Client: Which surface of the target, a 2Fe-2S ferredoxin-type domain-containing protein from Gammaproteobacteria, does this nanobody cover?

Target: MITLTFVQPDDSRREIQAPLGANLMEVAVANGVDGILADCGGNLVCGTCHVVVPEAFQALLPEQSEMERDMLECVPHPQPNTRLCCQITLQAAHDGLELRVPLAQR

Starting nanobody: QVQLVESGGGLVQAGGSLRLSCVVSGSSLKNDIMGWYRQAPGKQRELVAAIGAGGYTVYVDSVKGRFTISKDNAKKTVYLQMNSLKPEDTADYFCNLERFSPDHYNVWGQGTQVTVSS

Consultant: It covers target P54, the helix from E55 to F57, and neighboring strands bearing T3, E98 and R100. All structures and outcomes here are predicted rather than measured. Numbering runs sequentially along each chain, without an antibody scheme, and mutations are always in the binder.

Client: Take A53K+V58N+S101E. The A53 backbone hydrogen-bonds to target E98, V58 rests against target F57, L60 and G96, and S101 grazes target D11.

Consultant: This mutant ranks far lower than the start, with no reliable pose. Putting polar asparagine on a hydrophobic patch may hurt, but the mutations aren't separated.

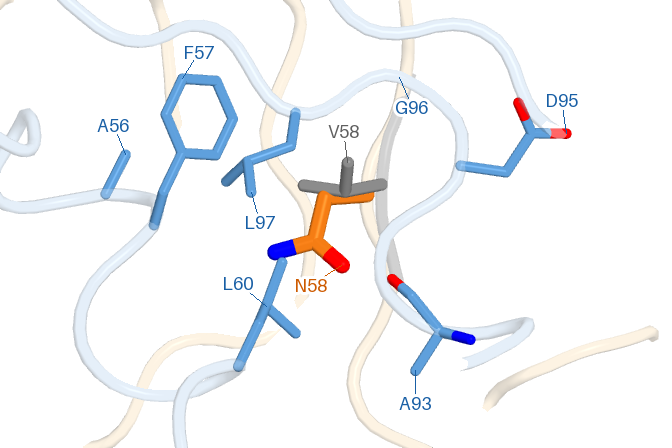
V58N overlaid on the earlier pose near target F57, L60 and G96, with the old side chain gray, the new orange and the target blue. These views use one predicted model apiece and draw its polar contacts as dashes; a bond that most other predictions lack is treated as absent in the text.

Client: What about I33R+V58D+E98L? I33 and V58 both touch target F57, while binder E98 hydrogen-bonds to the backbone of target E55 and A56.

Consultant: The calculation strongly disfavors it and yields no dependable pose. Plausibly, the new charges suit hydrophobic contacts poorly, and leucine cannot replace glutamate's hydrogen bonds.

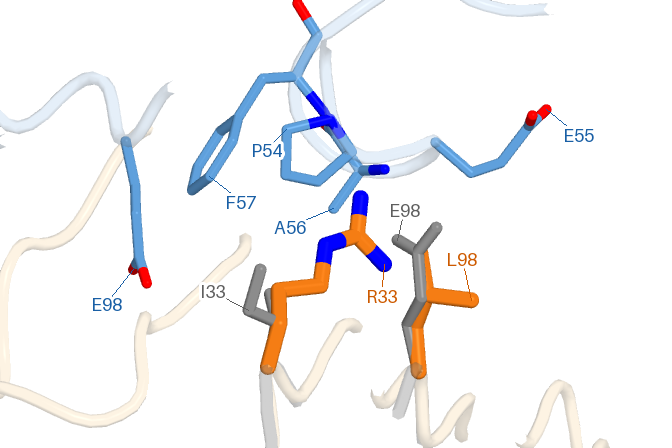
I33R+E98L overlaid on the earlier pose near target P54, E55, A56 and F57.

Client: And F100L+P102R, in CDR3? F100 lies against target P54 and R100; P102 has no lasting contact.

Consultant: It ranks higher and becomes the working design. The pose shifts, and L100 reaches target V7, E98 and L99 as well. R102 meets target L103 and bonds through its backbone to target D11, though it approaches the like charge of target R100. Leucine may fit between these strands better than a ring, but either mutation could be responsible.

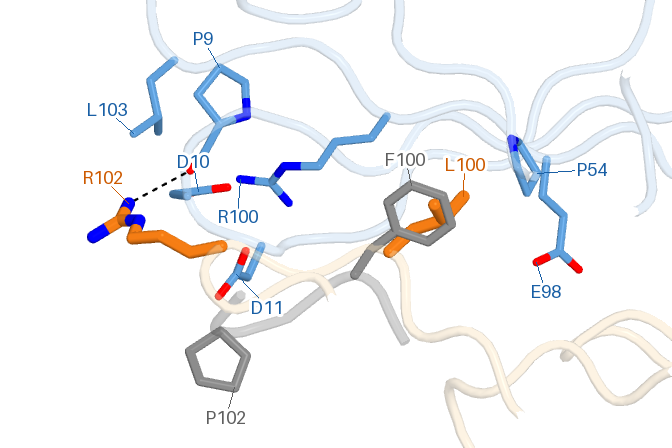
F100L+P102R near target D11, P54 and R100, with the old binder overlaid on the new pose.

Client: What does G52M do? This CDR2 glycine only brushes target E98.

Consultant: It gives a better predicted binder and is kept. M52 presses against target F57 and E98, probably filling space that glycine left empty. Binder I33 loses those same contacts, while binder N106 and W108 reach target E55.

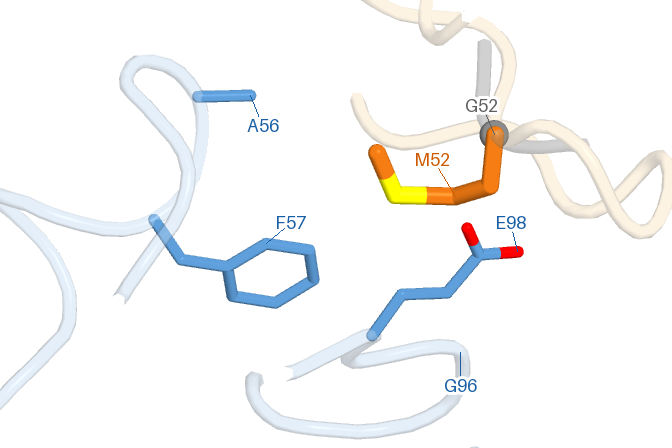
G52M beside target F57 and E98.

Client: How about V58A+S101D? V58 touches target F57, and S101 skims target D11 and R100.

Consultant: That ranks lower than the working design. A58 loses steady contact, D101 stays marginal, and binder L100 parts from target R100. Alanine is probably too short for the helix, though aspartate near target D11 may also cost something.

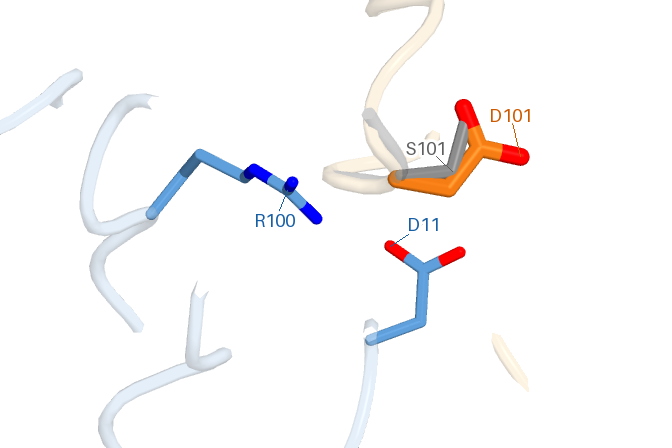
S101D near target D11 and R100.

Client: Consider A53R+Y56K+E98A. A53 bonds to target E98, Y56 covers target T3 and G96, and binder E98 bonds to the target E55 backbone.

Consultant: It is a far poorer predicted binder. Without a trustworthy pose, I can only suspect the lost ring, the lost hydrogen bond, or positive charge near target R13.

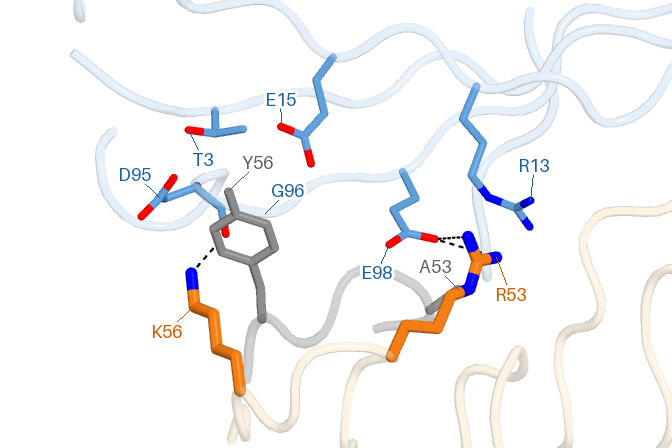
A53R+Y56K near target T3, R13, G96 and E98.

Client: And V58L+Y105L+N106L? V58 contacts target F57, Y105 has no steady partner, and N106 hydrogen-bonds to target E55.

Consultant: The calculation favors it, so all three carry forward. L58 still meets target F57, L105 stays clear, and L106 gives up the hydrogen bond. The contacts don't explain the gain.

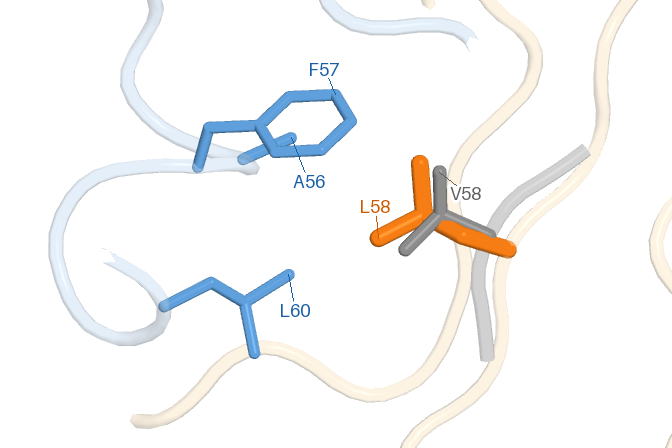
V58L beside target A56, F57 and L60.

Client: What of L58I+R102A+H104Y? L58 touches target F57, R102 now forms a salt bridge with target D11, and H104 grazes target V52 and N81.

Consultant: It ranks about level, and the working design stays. I58 adds target A56, while Y104 leans on target V52 and hydrogen-bonds to target N81. A102 keeps its backbone bond but loses the salt bridge, so gains and losses may cancel.

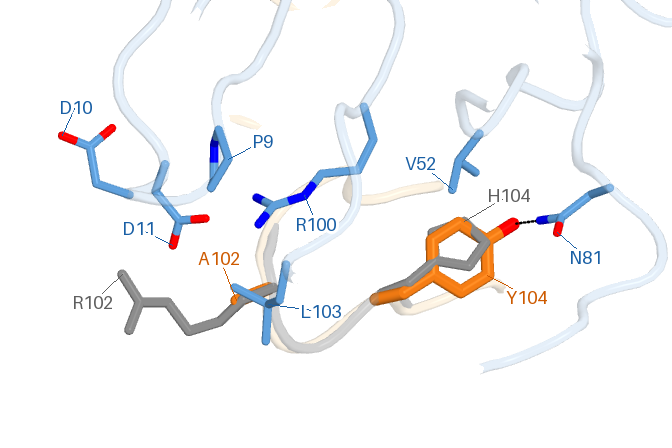
R102A+H104Y near target D11, V52 and N81.

Client: What about A53S alone, where the backbone bonds to target E98?

Consultant: Predicted binding is essentially unchanged, and the mutation isn't adopted. Serine keeps that bond and adds others to target R13 and E98. These may merely replace bonds to water.

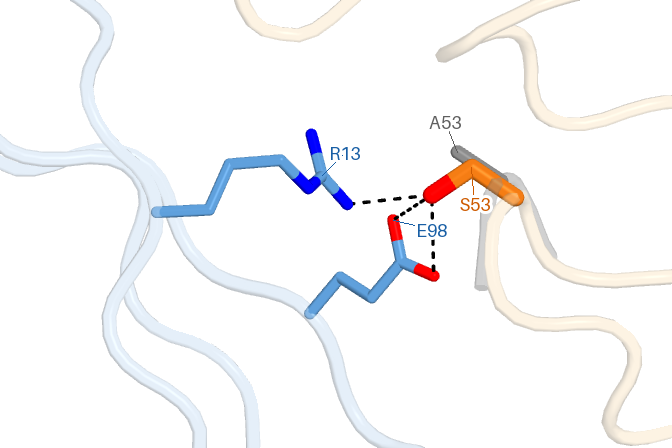
A53S beside target R13 and E98.

Client: Take A50I+Y56I+L100M. A50 brushes target A56, Y56 hydrogen-bonds to target T3, and L100 nestles among target V7, P54, E98, L99 and R100.

Consultant: This one ranks far lower. I50 gains contact with the helix, but I56 loses target T3, and M100 moves toward target V52 and V53, dropping its backbone bond to target R100. A looser hold on the strands is a likely cause.

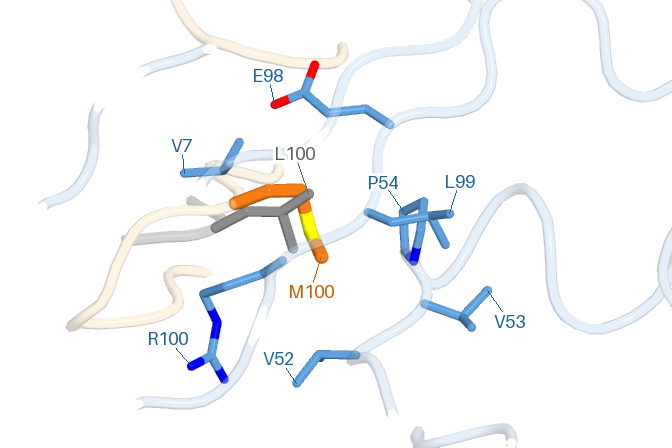
L100M among target V7, V52, P54 and R100.

Client: And Y56L+L100N+S101T? Y56 and L100 hold those same strands, with S101 just reaching target D11 and R100.

Consultant: It is heavily disfavored by the calculation. L56 retains only target G96, and N100 only target E98. T101 gains a backbone bond to target R100, but binder A53 and G54 lose theirs to target E98. Asparagine probably suits leucine's hydrophobic niche badly, though its effect isn't isolated.

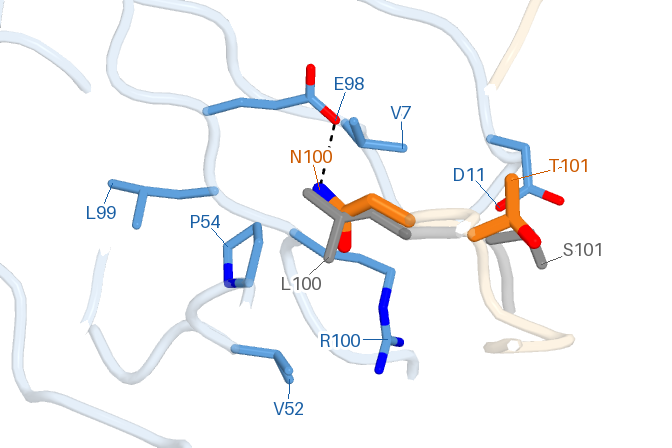
L100N+S101T near target V7, D11, E98 and R100.

Client: How does A53S+L106F fare? A53 bonds to target E98, and L106 skims target E55.

Consultant: It is a poorer predicted binder. S53 adds its hydrogen bonds again, and F106 settles on target E55. Binder W108 loses that contact, and binder L100 loses packing with target V7 and R100. Since A53S alone is neutral, the bulky phenylalanine is the likelier cause.

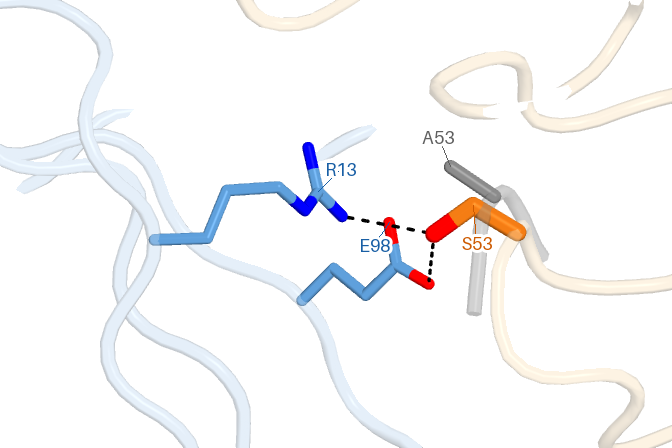
A53S with target R13 and E98.

Client: What about G54H? The G54 backbone hydrogen-bonds to target E98.

Consultant: The mutant ranks lower. Histidine keeps the bond and adds target G96, so contacts don't account for it. Perhaps this loop needs glycine's backbone freedom.

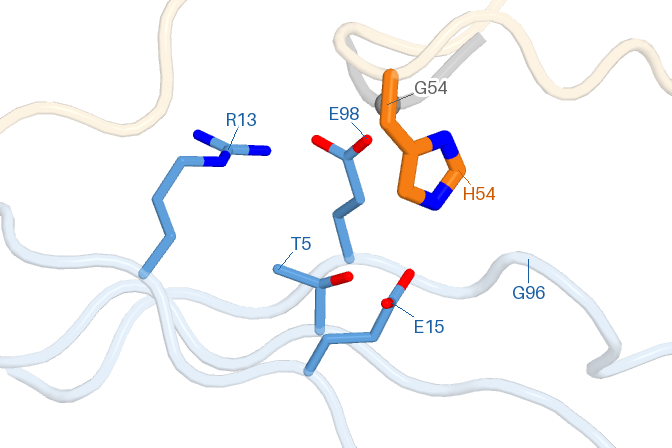
G54H near target R13, G96 and E98.

Client: And L100A alone, at the leucine lying between target P54 and the strands?

Consultant: It ranks far lower. Alanine only grazes target V7, D11 and R100, and binder R102 loses its backbone bond to target D11. This isolates the leucine, suggesting that its hydrophobic bulk anchors CDR3.

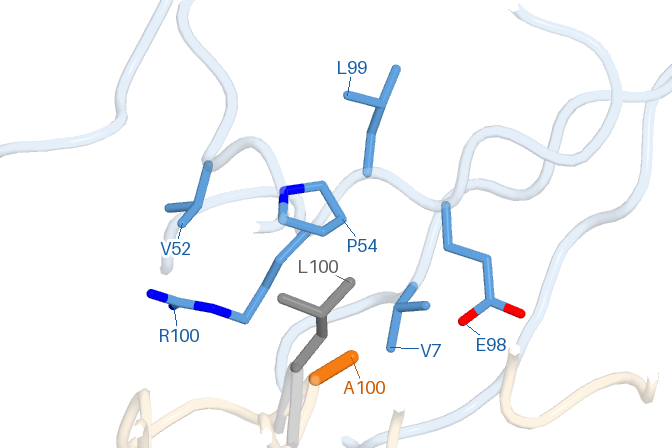
L100A among target V7, P54, L99 and R100.

Client: What happens with G54P, at the glycine bonded to target E98?

Consultant: The calculation disfavors it. Proline merely brushes target R13 and E98, and the bond is gone. It lacks an amide hydrogen and stiffens the backbone; a need for flexibility would fit the histidine result too.

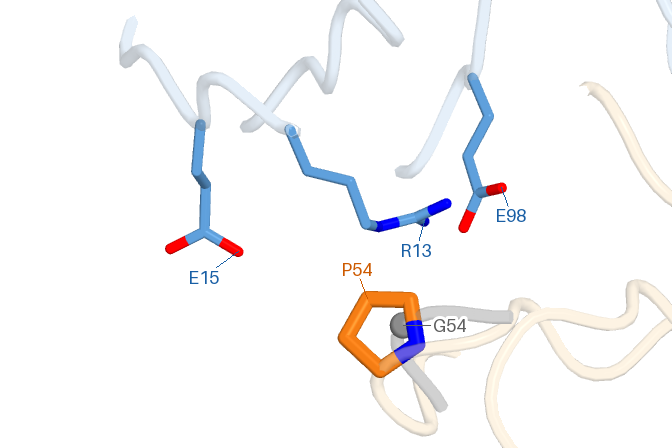
G54P near target R13, E15 and E98.

Client: And A53K alone, at the neighboring backbone link to target E98?

Consultant: That makes a poorer predicted binder. The link survives, but lysine lies against target R13, suggesting charge repulsion that alanine and serine avoid. Binder G54 also loses its bond to target E98.

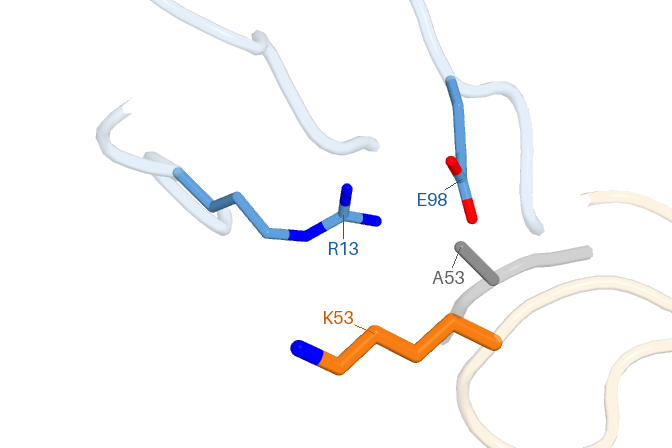
A53K beside target R13 and E98.

Client: Which design is best overall?

Consultant: The one carrying G52M+V58L+F100L+P102R+Y105L+N106L, which ranks far higher than the start and has a confidently predicted interface.

Its sequence: QVQLVESGGGLVQAGGSLRLSCVVSGSSLKNDIMGWYRQAPGKQRELVAAIMAGGYTLYVDSVKGRFTISKDNAKKTVYLQMNSLKPEDTADYFCNLERLSRDHLLVWGQGTQVTVSS

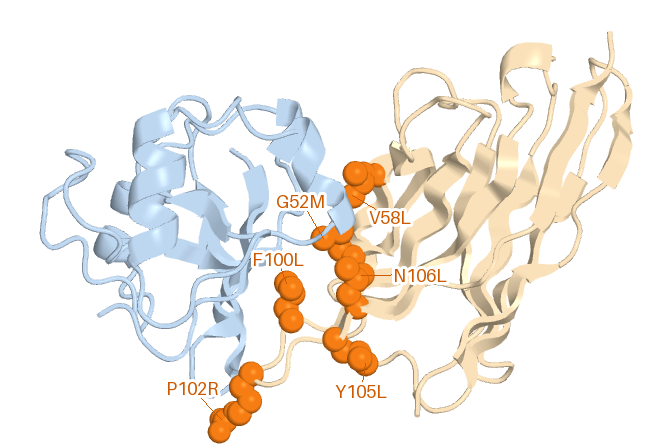
The whole final complex, target pale blue and binder pale orange, with side chains that differ from the start as orange spheres.

Client: So what does this target want from a binder?

Consultant: The predictions favor hydrophobic side chains of suitable size: leucine at binder 100 between target P54 and the strands, and methionine at 52 against target F57, with an aliphatic residue at 58 alongside. They also favor a small residue at binder 53 and glycine at 54, whose backbones bond to target E98.

In the favored design, binder Y56 meets target T3, binder R102 pairs with target D11, and binder Y37 and E98 bond to the helix backbone, though none of these is tested alone. The predictions argue against shrinking binder L100, replacing binder G54, placing positive charge beside target R13 and, probably, putting a ring at binder 106. Extra hydrogen bonds alone need not improve predicted binding.